A glutamate sits on one strand of our target, a negative charge in a site otherwise rich in aromatic rings. Around it, helices, strands and loops offer a mixture of greasy and polar surfaces. The protein is an N-acetyltransferase from Bacteroidota, and its partner today is a 78-residue minibinder.

Here is the target: MASINYRSEVLSSDPDTIERLIRSSGFFYENEIPVARSLAEETLQQGEKSGYKFIFAEQDGKTVGYAAYGFVDGTDATYDLYWIAVDDSLRGKGIGKGILLKLIQSLKEENARHLIAETSSLKKYDPTRNFYLKTGFVQQAVLPDFYRLGDDKIFFVLKLNSLTPANS

And here is the starting binder: EKYVTREQYERLRRIAEASGNPALEFIVRYIAYRLFDKNAPRMTLRELLREVAKEVLNGGRFDEDLTRFYDAIKEMRR

Here is the predicted structure of the unmutated complex.
Amino acid sequence: MASINYRSEVLSSDPDTIERLIRSSGFFYENEIPVARSLAEETLQQGEKSGYKFIFAEQDGKTVGYAAYGFVDGTDATYDLYWIAVDDSLRGKGIGKGILLKLIQSLKEENARHLIAETSSLKKYDPTRNFYLKTGFVQQAVLPDFYRLGDDKIFFVLKLNSLTPANS
Amino acid sequence: EKYVTREQYERLRRIAEASGNPALEFIVRYIAYRLFDKNAPRMTLRELLREVAKEVLNGGRFDEDLTRFYDAIKEMRR
């Protein structure tokens, strides 16, 4: 497989790229796509002040996947993973794991302590939950019926290396 | 960045009540905590927008009420 390069800078073409990647997944409805685009659009306008961060995976000059994440205000170095999307034609080739590993590397450079991923209990999201478990996340909490009856919110936490212990 | 005001909270609370959507009701209760509890850190509109965007994108489910919430908050930031 050709090498994967990663970038964190959002390019003016990326809202369209995100839309393409998200549509290929089949997980999103049409009214959700503008929300996904807007994270990148706000970052283009505001830079780091948007509070959104990105990792884009590129192969042969084409963006083939991305992750969106951000700091959780009011915490000691906790971050949320909002979504990882990979070009559907390239799924099963380890690209999603590669994006996550690059994200983890970036978070460690920022002295992050935790990365949180949240998803649904519905069977549709079994692959997502399995991906988190296989990459080292641990299920830490469940909010029953959060979305609808029978559709729980599940919290997965990846512990990054702890910061220096609190001084005595 | 602008903090969530009482007027903005009241507007969002009315949207959530009209919807009957449990996810919106949870978010509105969290806003109330951040706004009215004297020990809670203040919540910015940017922080609130990120929380709602996370819910819209988390799991990829159709939820028109969450999307309306997101749009209302985005408008409040302008």
């Amino acid at each position: 497989m050709a090498s994967i390069n990663y970038r964190s800078e959002v390019l003016s073409s990326d809202p369209d790229t995100i839309e393409r990647l998200i549509r290929s997944s089949g997980f999103f409805y049409e009214n959700e796509i503008p929300v996904a685009r807007s994270l990148a659009e706000e970052t283009l306008q505001q830079g780091e002040k948007s509070g959104y961060k990105f990792i884009f995976a590129e192969q042969d000059g084409k963006t083939v996947g991305y992750a969106a994440y951000g700091f959780v205000d009011g915490t000691d170095a906790t971050y949320d993973l909002y979504w990882i999307a990979v070009d559907d034609s390239l799924r099963g080739k380890g690209i999603g794991k590669g994006i996550l590993l690059k994200l983890i590397q970036s978070l460690k450079e920022e002295n992050a302590r935790h990365l949180i991923a949240e998803t649904s209990s519905l069977k549709k999201y079994d692959p997502t939950r399995n991906f988190y478990l296989k990459t080292g996340f641990v299920q830490q909490a469940v909010l029953p019926d959060f979305y609808r009856l029978g559709d729980d919110k599940i919290f997965f936490v990846l512990k990054l290396n702890s910061l220096t212990p609190a001084n005595s | 960045e602008k903090y969530v005001t009482r007027e903005q909270y009241e507007r969002l609370r009315r949207i959530a009540e009209a919807s009957g959507n449990p996810a919106l009701e949870f978010i509105v209760r969290y806003i109330a905590y951040r706004l009215f509890d004297k020990n809670a850190p203040r919540m910015t509109l940017r922080e609130l927008l990120r929380e709602v965007a996370k819910e819209v994108l988390n799991g990829g489910r159709f939820d028109e009420d969450l999307t309306r919430f997101y749009d209302a908050i985005k408008e409040m930031r302008r």

Every structure and outcome you will meet is a prediction, with no measured affinity behind it.

In the starting model, the binder's third helix lies across the site, and its K54 pairs with that glutamate, the target's E118. The following loop and the second and fourth helices add contacts around it. At each step, a script makes one substitution in the running best.

## Step 1: G60P

Scoring of G60P against the target places it level with the running best in predicted binding. This glycine, in the loop after helix 3, only grazes the target, whereas proline rests against the target's S120, Y125 and Y147. Proline also restricts the backbone, which may offset the added contact. We keep glycine.

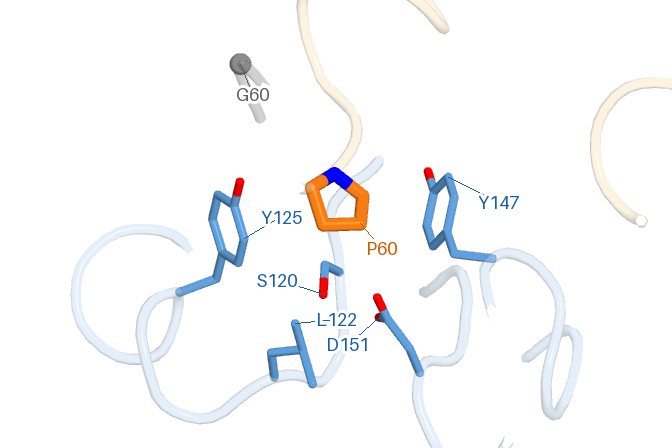
G60P, with the old binder laid onto the new pose, the old residue in gray, the new in orange, and target residues including S120, Y125 and Y147 in blue. These views use one predicted model apiece and draw its polar contacts as dashes; some don't hold up in repeat predictions, and the text doesn't count them.

## Step 2: R50Y

R50Y probably impairs binding, according to the prediction. The arginine, on helix 3, lies against the target's G51 and Y52 and forms a salt bridge with its D73. The tyrosine variant cannot be placed reliably, so we have no new contacts to read. Losing the charge pair is a plausible cause, and arginine stays.

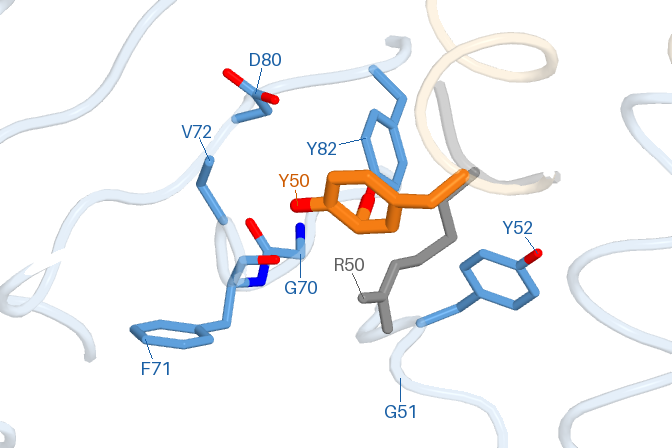
R50Y beside target residues including G51, Y52, F71 and Y82.

## Step 3: A53D

Predicted binding by the A53D variant resembles that of the running best. Alanine on helix 3 hardly reaches the target, while aspartate meets the target's V35 and L39 and hydrogen bonds to its Y52. Contacts shift elsewhere too, and the binder's G59 loses a backbone hydrogen bond to the target's Y125. Gains and losses may cancel, particularly with a charge beside greasy side chains. We keep alanine.

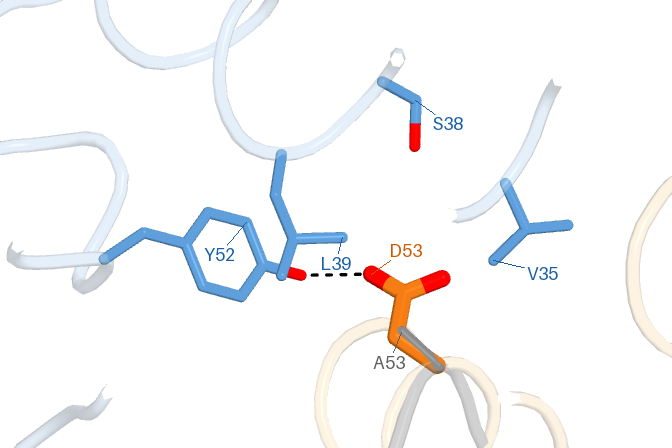
A53D with the target's V35, S38, L39 and Y52.

## Step 4: D63N

For D63N, the summary is no change in computed binding. The loop aspartate forms a salt bridge with the target's R148, and neutral asparagine only brushes that residue. The bridge appears dispensable, perhaps because water competes for both charges. The running best is unchanged.

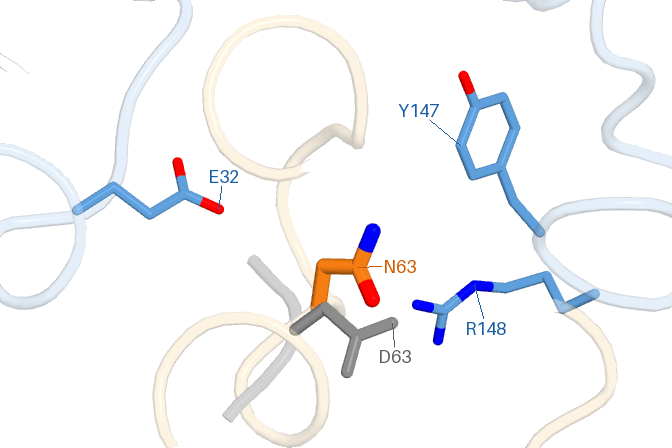
D63N near the target's E32, Y147 and R148.

## Step 5: F26I

It seems from the model that the F26I variant binds about as strongly as the running best. On helix 2, phenylalanine and isoleucine both lean on the target's F146. That suggests a hydrophobic side chain can serve here without being aromatic. Phenylalanine remains.

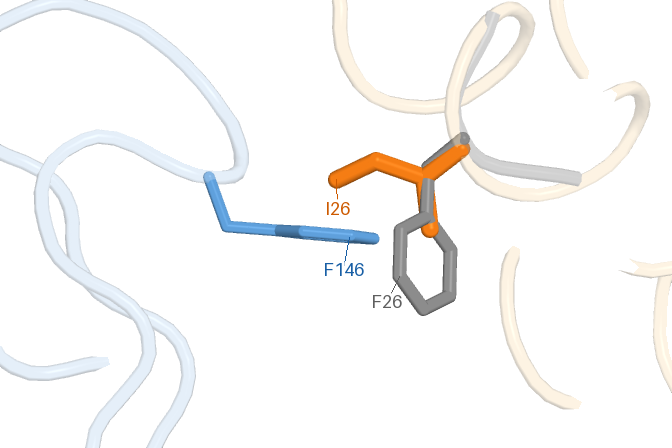
F26I beside the target's F146.

## Step 6: E47R

With E47R in place, predicted binding stays level. This helix 3 glutamate sits against the target's D73, so you might expect reversing its charge to help. Arginine keeps the contact and removes the repulsion, but forms no salt bridge, and the binder's L57 slips off the target's V35. The repulsion may have cost little to begin with. We stay with glutamate.

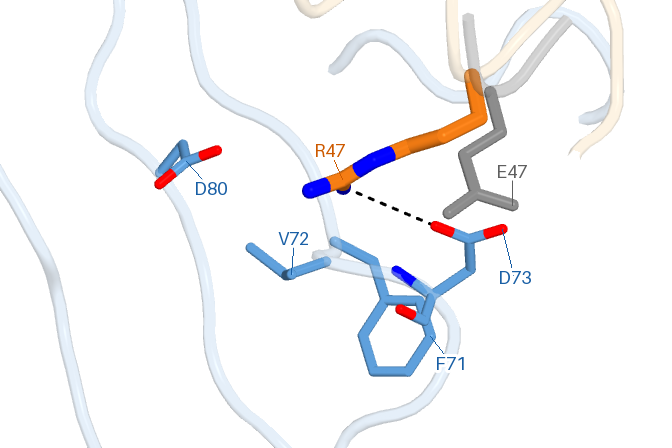
E47R with the target's F71, V72, D73 and D80.

## Step 7: P22L

The computed ranking puts P22L alongside the running best. Proline in helix 2 just skims the target's F146, and leucine settles against it. That extra hydrophobic contact apparently adds too little to matter, so it is not carried forward.

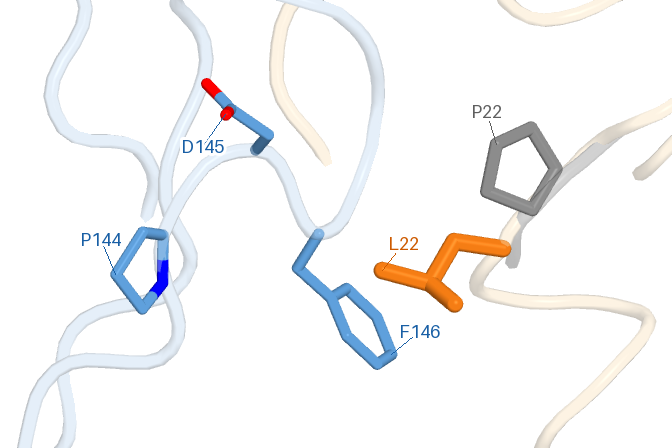
P22L near the target's P144, D145 and F146.

## Step 8: L57S

L57S probably makes no difference to modelled binding. Leucine on helix 3 nestles among the target's F28, V35, A36 and L39, while the small, polar serine touches the target's W83 instead. Why is there no penalty? Other contacts rearrange: helix 2 now meets the target's Y147, and the binder's R46 hydrogen bonds to the backbone of the target's S50. These may compensate. We keep leucine.

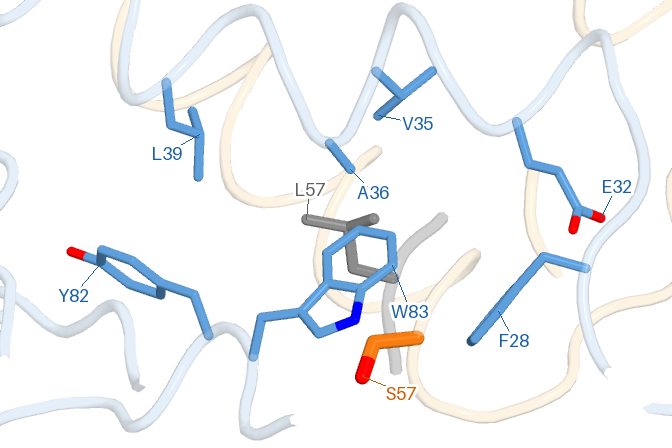
L57S among target residues including F28, V35, L39 and W83.

## Step 9: E55K

Expected binding by the E55K variant trails that of the running best. The helix 3 glutamate lies close to the target's E118, a like charge, but it also touches the target's F146, hydrogen bonds to Y147 and pairs with K153. Lysine yields no dependable model of the complex. The likely lesson is that the pairing with K153, which lysine would turn into repulsion, counts for more than the nearby acid. Glutamate stays.

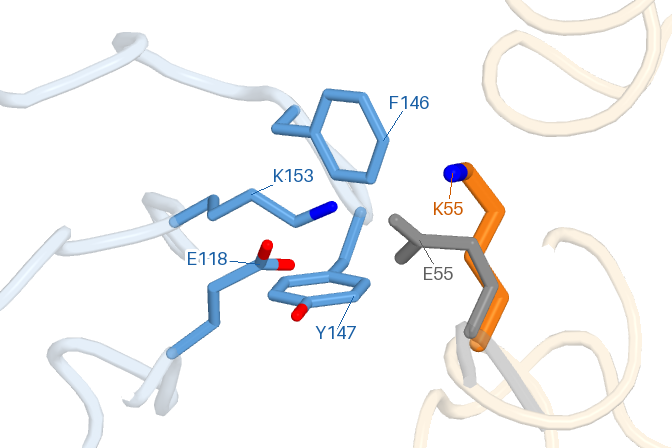
E55K with the target's E118, F146, Y147 and K153.

## Step 10: F62P

For F62P, the direction of predicted binding is flat. In the binder's loop, phenylalanine rests on the target's N31, whereas proline rests on its Y29. The binder's R61 also comes against the target's R148. This looks like an even exchange of modest contacts, and we leave the running best as it is.

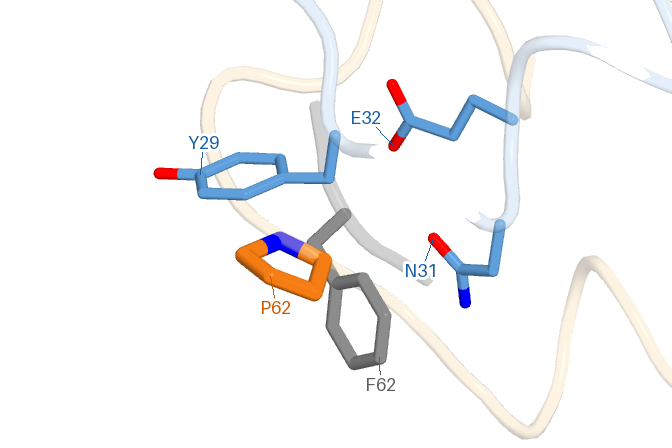
F62P beside the target's Y29, N31 and E32.

## Step 11: E64Y

The E64Y variant seems, in the calculation, to bind about as well as the running best. From this position on helix 4, both glutamate and tyrosine scarcely reach the target's N31. A bigger ring presumably offers little without a surface to lie on. We keep glutamate.

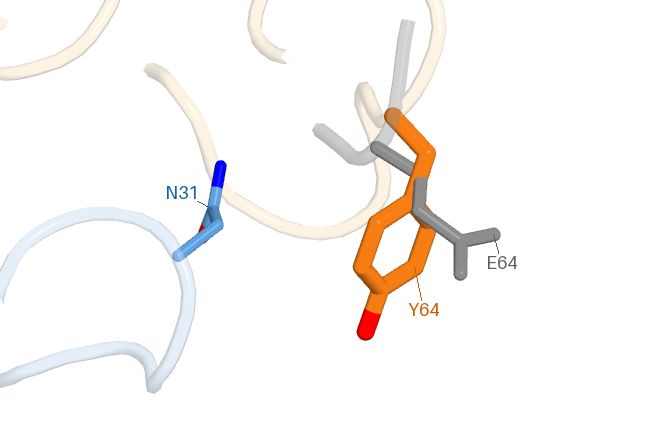
E64Y near the target's N31.

## Step 12: D71W

With D71W in place, predicted binding rises. The aspartate, further along helix 4, has no lasting contact with the target. Tryptophan reaches P34 and V35 on a target helix, nonpolar side chains well suited to its broad ring. The binder's K74 also gains a salt bridge with the target's E42. Both effects may contribute, and D71W joins the running best.

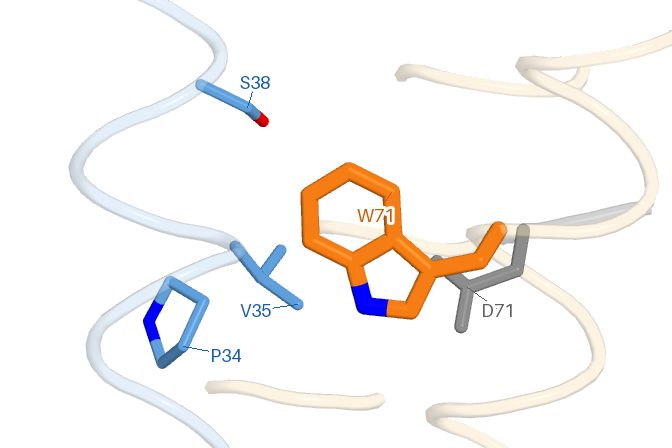
D71W with the target's P34, V35 and S38.

## Step 13: F62N

Scoring of F62N places it above the running best in predicted binding. In the current model, the loop phenylalanine lies against the target's Y29. Asparagine preserves that contact, hydrogen bonds to the target's N31, and adds a backbone hydrogen bond to its E32. Proline also reached Y29, in the earlier background, without benefit, so the hydrogen bonds are the likelier explanation. We carry F62N forward.

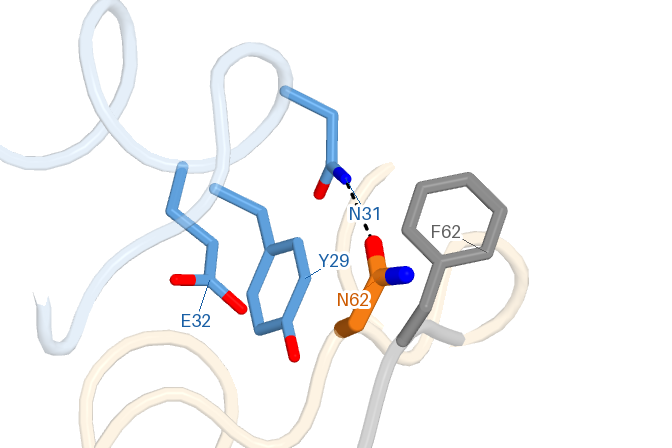
F62N beside the target's Y29, N31 and E32.

## Step 14: N58Y

N58Y probably improves binding, the model tells us. This helix 3 asparagine hydrogen bonds to the target's Y147. Tyrosine gives that up and lies against the target's Y82 and E118. Next door, the binder's L57 trades the target's F28 for L39, one of several small shifts. The ring may fill this space over the strands better than the short amide does. The running best now carries N58Y/F62N/D71W.

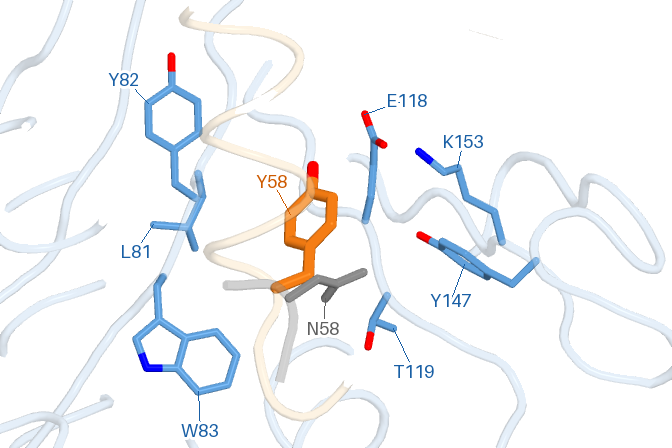
N58Y among target residues including Y82, W83, E118 and Y147.

## Step 15: Y70T

Computed binding by the Y70T variant falls far behind that of the running best. Tyrosine on helix 4 covers the target's V35 and S38 and hydrogen bonds to that serine. With threonine, no trustworthy arrangement emerges. It has a hydroxyl too, but is probably too short to do the same job, and its branched side chain is less suited to a helix. Tyrosine stays.

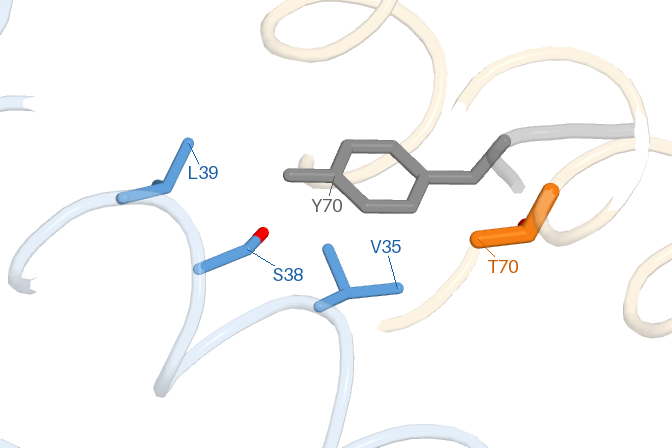
Y70T with the target's V35, S38 and L39.

## Step 16: V52A

For V52A, the direction of predicted binding is sharply downward. Neither valine nor alanine at this helix 3 position holds a contact with the target, so direct contacts cannot explain it. Elsewhere, some contacts appear, but the binder's L57 leaves the target's Y82, and the binder's G60 and N62 lose hydrogen bonds to the target's E32 and N31, respectively. Valine may support the binder's own fold and so position the loop. We keep it.

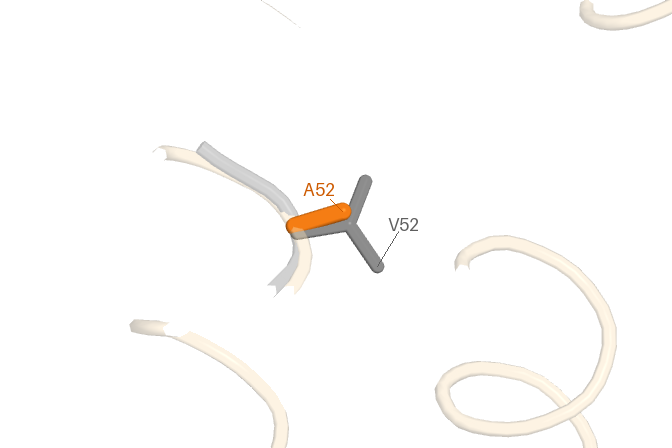
V52A, with no target residue close enough to be drawn.

## What the predictions favor

The best design overall is N58Y/F62N/D71W, whose predicted binding is far better than that of the start.

Here is its sequence: EKYVTREQYERLRRIAEASGNPALEFIVRYIAYRLFDKNAPRMTLRELLREVAKEVLYGGRNDEDLTRFYWAIKEMRR

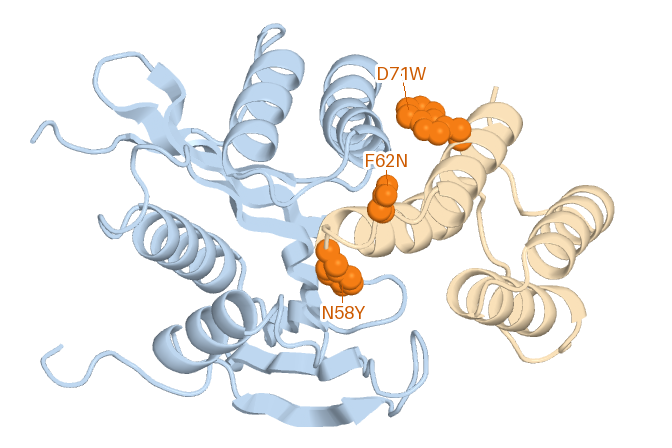
The whole final complex, with the target in pale blue, the binder in pale orange, and the N58Y/F62N/D71W side chains as orange spheres.

So what does this target want? On binder helix 3, the predictions favor matched charges: arginine at 50 for the target's D73, and glutamate at 55 for its K153 and Y147. The binder's K54 bridges to the target's D80 and E118, although no step tests it. They also favor large aromatics where there is surface to cover: tyrosine at binder position 58 against the target's Y82 and E118, and tyrosine at 70 with tryptophan at 71 along the target's P34, V35 and S38. At binder position 62, they prefer a small amide that can hydrogen bond to the target's N31.

Added contact alone, as at binder positions 22, 53 and 60, brings no predicted gain. The things to avoid in the binder, by these predictions, are trading the charge at 50 for a ring, reversing the charge at 55, shortening the aromatic at 70, and trimming the valine at 52, which seems to support the interface from behind.